Client: A phenylalanine on a short helix marks the site on my target, the PpiC domain of the chaperone SurA from Ralstonia nicotianae.

The target sequence: VQEYNVAQILVPVAEDASAEQKAAARGKAESLLKQVQGGADFAKLARDSSGAPEAAQGGELGLRPIGRLPAQFANAVVDLKPGQVVDQVIESPAGFHVLKLVD

My starting nanobody: QVQLQESGGGLVQPGGSLRLSCAASGSTDFIDAMGWYRQPPGKQREWVATILYSGTTDYADSVKGRFAISRDNAKNTVYLQMNDLKPEDTAVYYCNAYTLMGRSWGQGTQVTVSS

Consultant: All structures and binding effects here are computed estimates, untested by experiment. Numbering is sequential along each chain, with no antibody scheme. Replacements are always in the binder, and each variant is compared with the template, the best design so far.

Client: What does Ser54Thr/Gly102Ala do? In CDR2, Ser54 has no steady contact, and CDR3's Gly102 grazes target Ala94.

Consultant: The pair is predicted to boost binding and becomes the template. Thr54 brushes target Leu61 and Gly62, while Ala102 still grazes Ala94. Binder Tyr98 gains a hydrogen bond to target Gln8 and contact with Leu10, and binder Met101 reaches Gln72. CDR3 may settle better, though neither replacement can be credited alone.

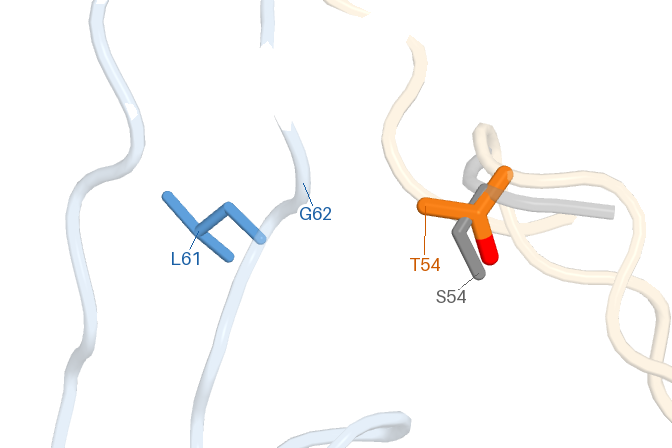
Ser54Thr near target Leu61 and Gly62, with the old side chain gray, the new one orange and target residues blue. Throughout, dashed lines are the polar contacts of just the one model drawn; only those that persist from model to model count as bonds in the text.

Client: And Asp29Asn/Tyr53Ala? Asp29 in CDR1 skims target Arg68, and Tyr53 in CDR2 lies against Arg64.

Consultant: This variant is predicted to diminish binding. Asn29 skims Gly67 and Arg68, and Ala53 hardly reaches Arg64. Losing a ring against one arginine and a negative charge near another could both matter.

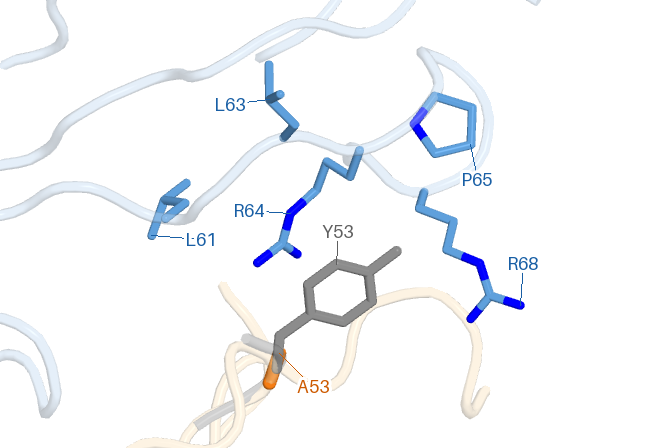
Tyr53Ala with target Arg64, Pro65 and Arg68.

Client: What about Phe30Leu/Ile31Thr in CDR1? Phe30 covers target Arg68, Leu69 and Pro70, while Ile31 grazes Arg64.

Consultant: Diminished binding is the prediction. Leu30 keeps Arg68 and Leu69 but loses Pro70, and Thr31 has no steady partner. Aromatic rings pack well against proline, which may explain part of the loss.

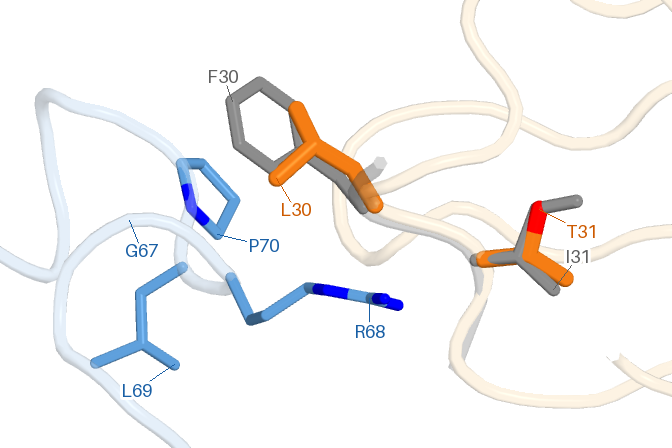
Phe30Leu/Ile31Thr beside target Arg68, Leu69 and Pro70.

Client: How does Tyr98Phe/Leu100Asp fare in CDR3? Tyr98 bonds to target Gln8 and touches Leu10 and Pro53. Leu100 nestles among Leu61, Pro70 and Phe73.

Consultant: It is predicted to diminish binding sharply, and no reliable pose emerges. Aspartate would bring charge into a hydrophobic patch, and phenylalanine lacks the hydroxyl for hydrogen bonding.

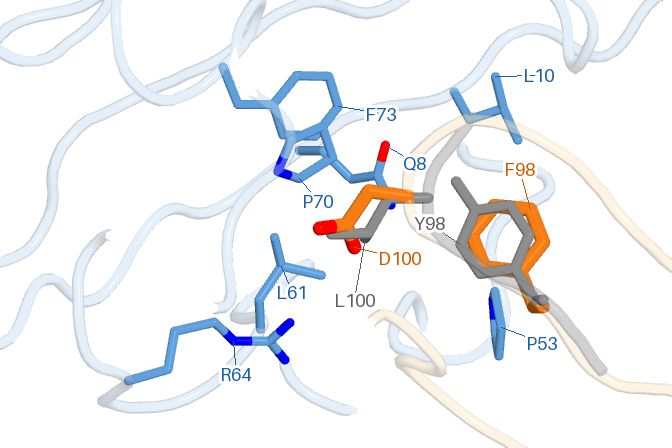
Tyr98Phe/Leu100Asp with target Gln8, Leu61, Pro70 and Phe73.

Client: Take Asp32Asn/Leu100Trp. CDR1's Asp32 forms a salt bridge with target Arg64 but sits near the like-charged Glu54. Leu100 occupies that hydrophobic patch.

Consultant: Together they are predicted to diminish binding. Asn32 hydrogen-bonds to Arg64 and touches Leu61. Trp100 adds target Val6, Leu69 and Leu99, plus a backbone hydrogen bond to Ser92. However, binder Tyr98 loses Gln8 and Leu10, and Met101 loses Gln72, so the bulky ring may displace its neighbors.

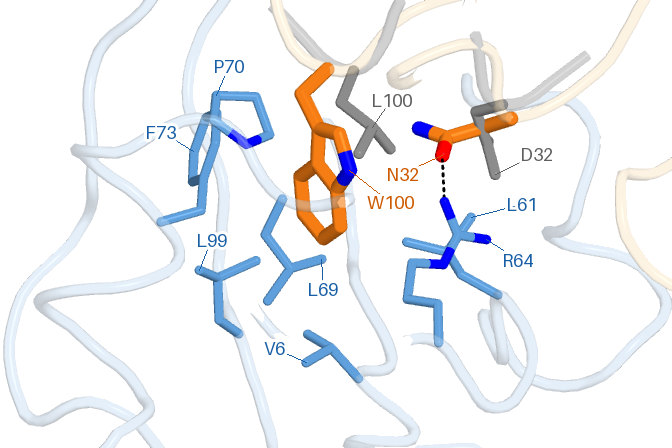
Asp32Asn/Leu100Trp amid target Leu61, Arg64, Pro70 and Phe73.

Client: What happens with Ile31Pro/Asp32Gly, where Ile31 grazes target Arg64 and Asp32 pairs with it?

Consultant: The models predict greatly diminished binding and cannot place the nanobody with confidence. Glycine offers Arg64 no side chain, and a rigid proline beside a flexible glycine could reshape CDR1.

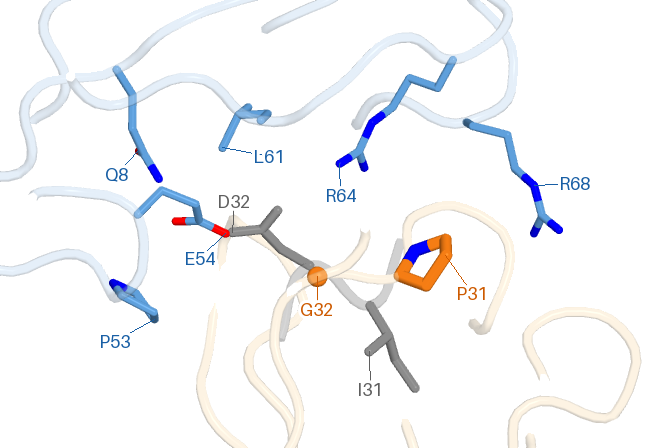
Ile31Pro/Asp32Gly near target Glu54, Leu61 and Arg64.

Client: Consider Phe30Val/Leu52Met. Phe30 spans target Arg68 to Pro70, and CDR2's Leu52 rests on Pro53 and Glu54.

Consultant: These are predicted to diminish binding steeply, leaving the pose uncertain. Valine is probably too short to span that loop, and flexible methionine may fit less snugly than leucine.

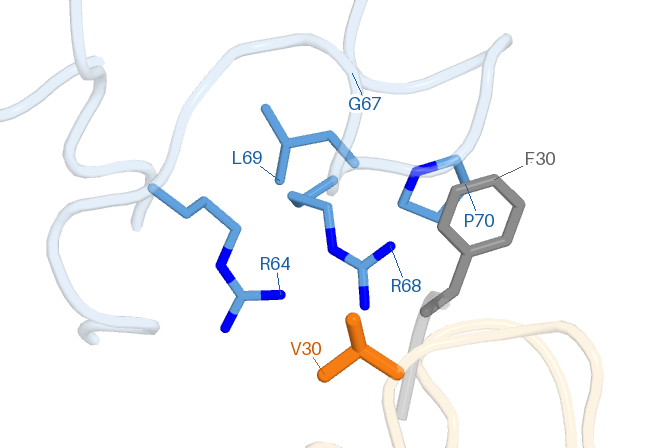
Phe30Val by target Arg68, Leu69 and Pro70.

Client: And Leu100Met/Met101Lys? Beside Leu100's patch, Met101 touches target Pro70, Gln72, Phe73 and Ser92, with backbone hydrogen bonds to Ser92 and Ala94.

Consultant: The combination is predicted to diminish binding. Met100 keeps the patch and adds Arg64 and Leu69, but Lys101 retains only the Ala94 bond, and binder Tyr98 loses its bond to Gln8. A charged tip seems ill suited to this largely nonpolar surface.

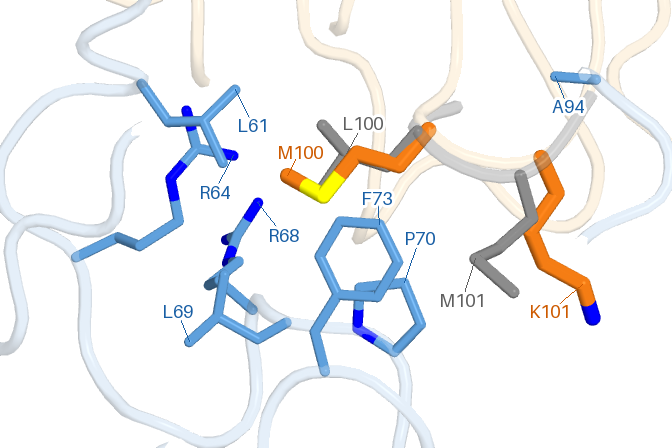
Leu100Met/Met101Lys with target Leu61, Pro70, Phe73 and Ala94.

Client: What of Leu52Phe alone, given that Leu52 leans on target Pro53 and Glu54?

Consultant: That replacement is predicted to diminish binding. Phe52 keeps both partners and adds Gln57, so the contacts do not explain the drop.

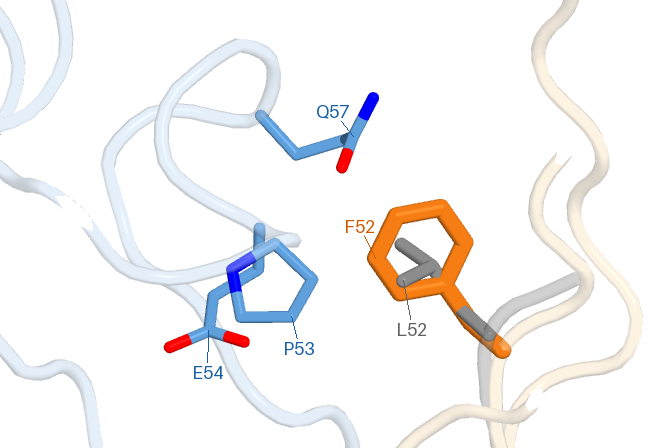
Leu52Phe against target Pro53, Glu54 and Gln57.

Client: How about Leu52Lys/Tyr98Asn? Both original residues touch target Pro53, with Leu52 also on Glu54 and Tyr98 on Gln8 and Leu10.

Consultant: Binding is predicted to diminish greatly, with no dependable pose. Lysine might pair with Glu54, but losing both hydrophobic contacts around Pro53 probably costs more.

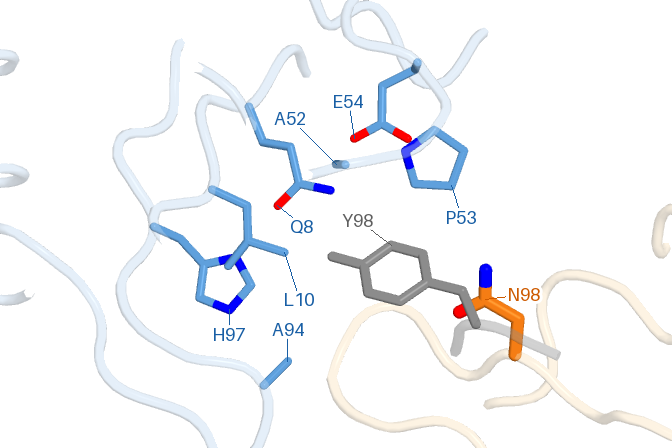
Tyr98Asn near target Gln8, Leu10 and Pro53.

Client: What comes of Thr54Tyr/Leu100Phe? Thr54 brushes target Leu61 and Gly62, and Leu100 meets Leu61, Pro70 and Phe73.

Consultant: They are predicted to diminish binding severely. Yet Tyr54 lies on Gly62 and Leu63 and bonds to the Leu63 backbone, Phe100 keeps leucine's partners, and binder Met101 gains Pro93. Nothing in these contacts accounts for the loss.

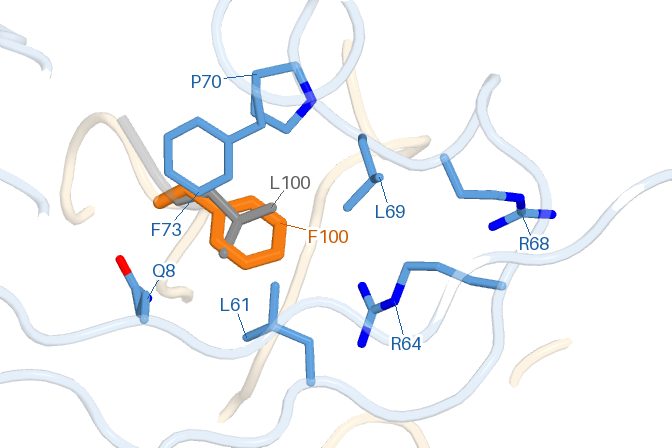
Leu100Phe among target Leu61, Pro70 and Phe73.

Client: And Phe30Trp/Ile31Arg, with Phe30 across target Arg68 to Pro70 and Ile31 just reaching Arg64?

Consultant: The prediction is diminished binding. Trp30 holds only Arg68, and Arg31 finds no steady partner. The larger ring apparently fits this loop less well, and added positive charge may be unwelcome near the target's arginines.

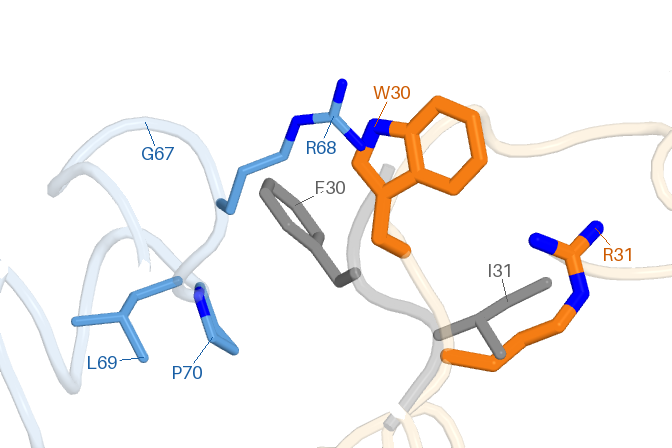
Phe30Trp/Ile31Arg beside target Arg68, Leu69 and Pro70.

Client: What about Tyr98Asn/Met101Arg? Tyr98 engages target Gln8, Leu10 and Pro53, while Met101 lies by Pro70, Phe73 and Ser92.

Consultant: This pair is predicted to diminish binding markedly, and the pose becomes unreliable. CDR3 plausibly suffers from giving up hydrophobic packing at both positions.

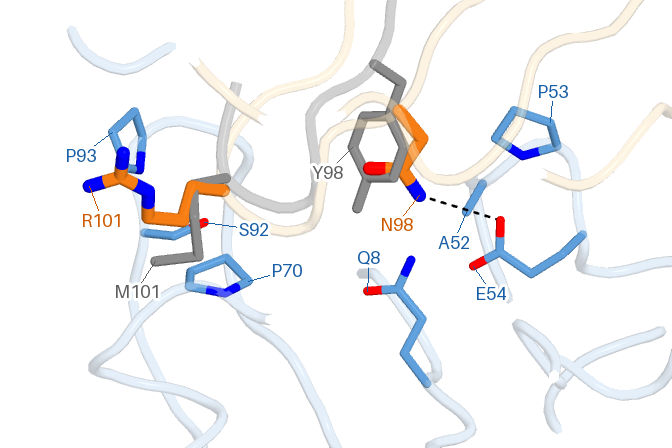
Tyr98Asn/Met101Arg with target Gln8, Pro53, Pro70 and Ser92.

Client: Does Phe30Lys alone change things? The original ring rests on target Arg68, Leu69 and Pro70.

Consultant: It is predicted to diminish binding. Lys30 keeps those partners and bonds to the Gly67 backbone, and binder Tyr53 gains Arg68. The contacts give no clear reason, though positive charge beside Arg68 could be a cost.

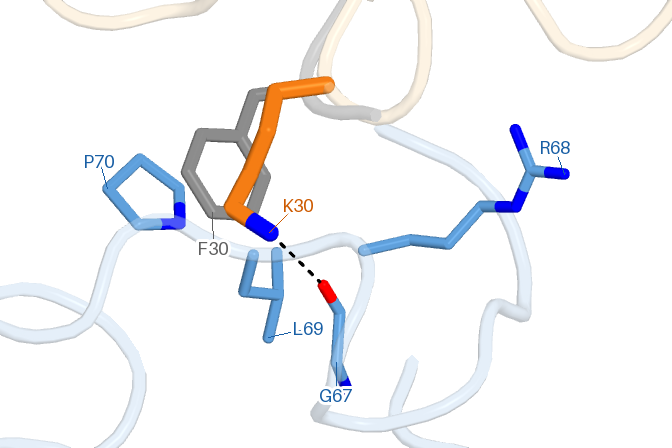
Phe30Lys along target Gly67, Arg68, Leu69 and Pro70.

Client: And Phe30Ala/Tyr98Asn, replacing the ring on target Arg68 to Pro70 and the one on Gln8, Leu10 and Pro53?

Consultant: Here the models predict diminished binding. Ala30 scarcely reaches Arg68, and Asn98 keeps only Pro53. Both side chains look too short to cover what the rings cover.

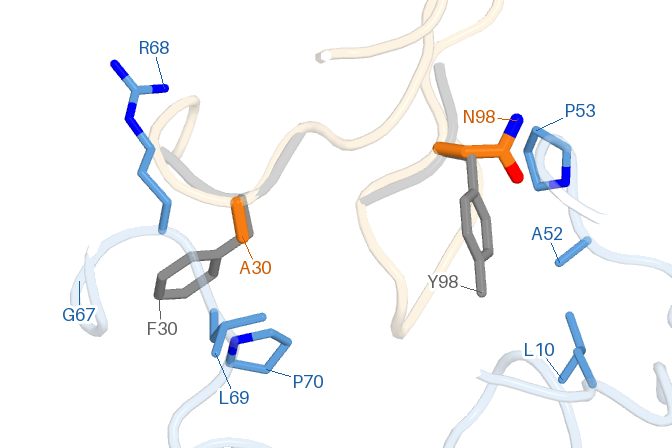
Phe30Ala/Tyr98Asn with target Leu10, Pro53, Arg68 and Pro70.

Client: What does Thr28Gln/Tyr53Asp do? CDR1's Thr28 skims target Arg68, and Tyr53 lies against Arg64.

Consultant: It is predicted to diminish binding greatly, without a trustworthy pose. Opposite charge may be no substitute for a ring against Arg64, though Gln28 could share the blame.

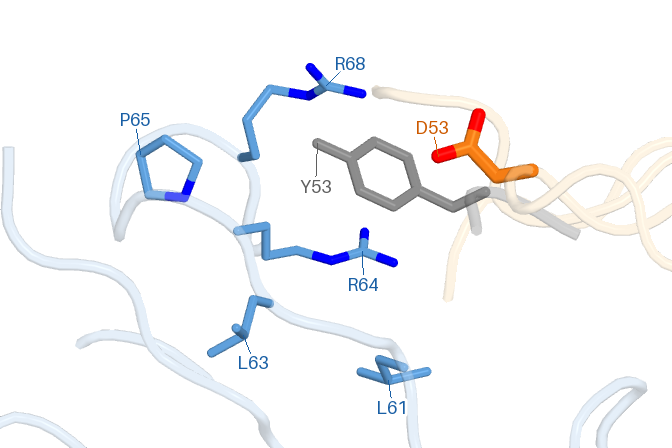
Tyr53Asp near target Arg64, Pro65 and Arg68.

Client: How does Met101Leu fare? Met101 touches target Pro70, Gln72, Phe73 and Ser92, and its backbone bonds to Ser92 and Ala94.

Consultant: This replacement is predicted to boost binding and joins the template. Leu101 gives up Gln72 but keeps the rest, and binder Arg103 gains a hydrogen bond to the target's Gly51 backbone. Leucine may supply the same hydrophobic packing with less flexibility to lose.

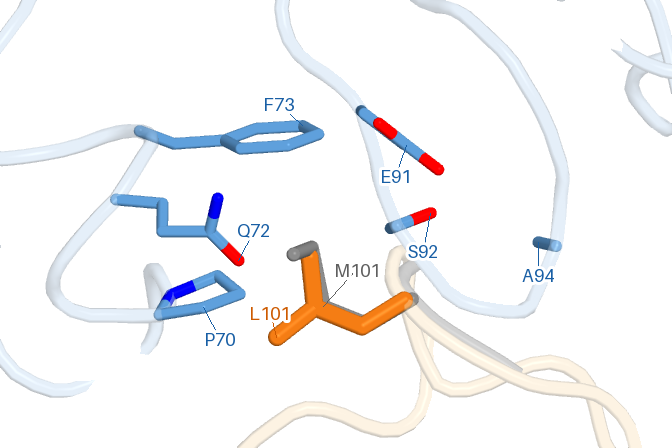
Met101Leu with target Pro70, Phe73, Ser92 and Ala94.

Client: And Asp32Gln/Arg103Asn? Asp32 sits between target Arg64 and Glu54, and CDR3's Arg103 has that bond to Gly51.

Consultant: The models predict boosted binding, so both replacements carry forward. Gln32 hydrogen-bonds to Glu54 and Arg64 and touches Leu61, while Asn103 has no steady contact. A neutral amide probably relieves repulsion from Glu54, and glutamine reaches it where the shorter asparagine does not. Still, the two replacements are not assessed separately.

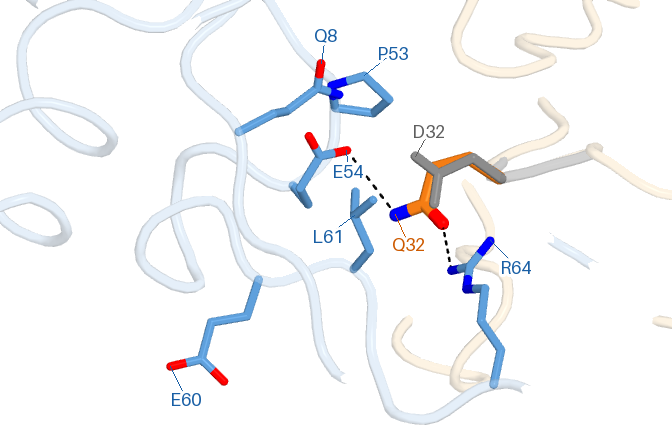
Asp32Gln among target Glu54, Leu61 and Arg64.

Client: Which design comes out best overall?

Consultant: The one carrying Asp32Gln/Ser54Thr/Met101Leu/Gly102Ala/Arg103Asn. Relative to the start, these are predicted to boost binding greatly, with a confidently modeled interface.

Its sequence: QVQLQESGGGLVQPGGSLRLSCAASGSTDFIQAMGWYRQPPGKQREWVATILYTGTTDYADSVKGRFAISRDNAKNTVYLQMNDLKPEDTAVYYCNAYTLLANSWGQGTQVTVSS

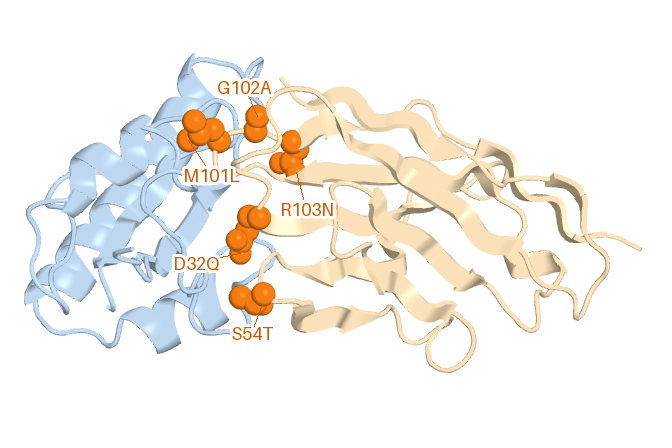
The final complex, with the target pale blue, the binder pale orange and side chains that differ from the start as orange spheres.

Client: So what does this target want from a binder?

Consultant: The predictions favor leucines at binder positions 100 and 101 against the hydrophobic patch around target Pro70 and Phe73, with backbone bonds from 101 to Ser92 and Ala94. They favor phenylalanine at 30 across target Arg68 to Pro70, leucine at 52 on Pro53, tyrosine at 53 against Arg64, and tyrosine at 98 reaching Gln8 and Leu10. At 32, a long neutral amide appears to suit the opposite charges of Glu54 and Arg64.

They argue against charge at 30, 100 or 101, bulky rings at 52 or 100, and shrinking the aromatics at 30, 53 or 98, although much of that evidence comes from paired replacements. Extra contacts alone are a poor guide, since several variants gain them and still lose predicted binding.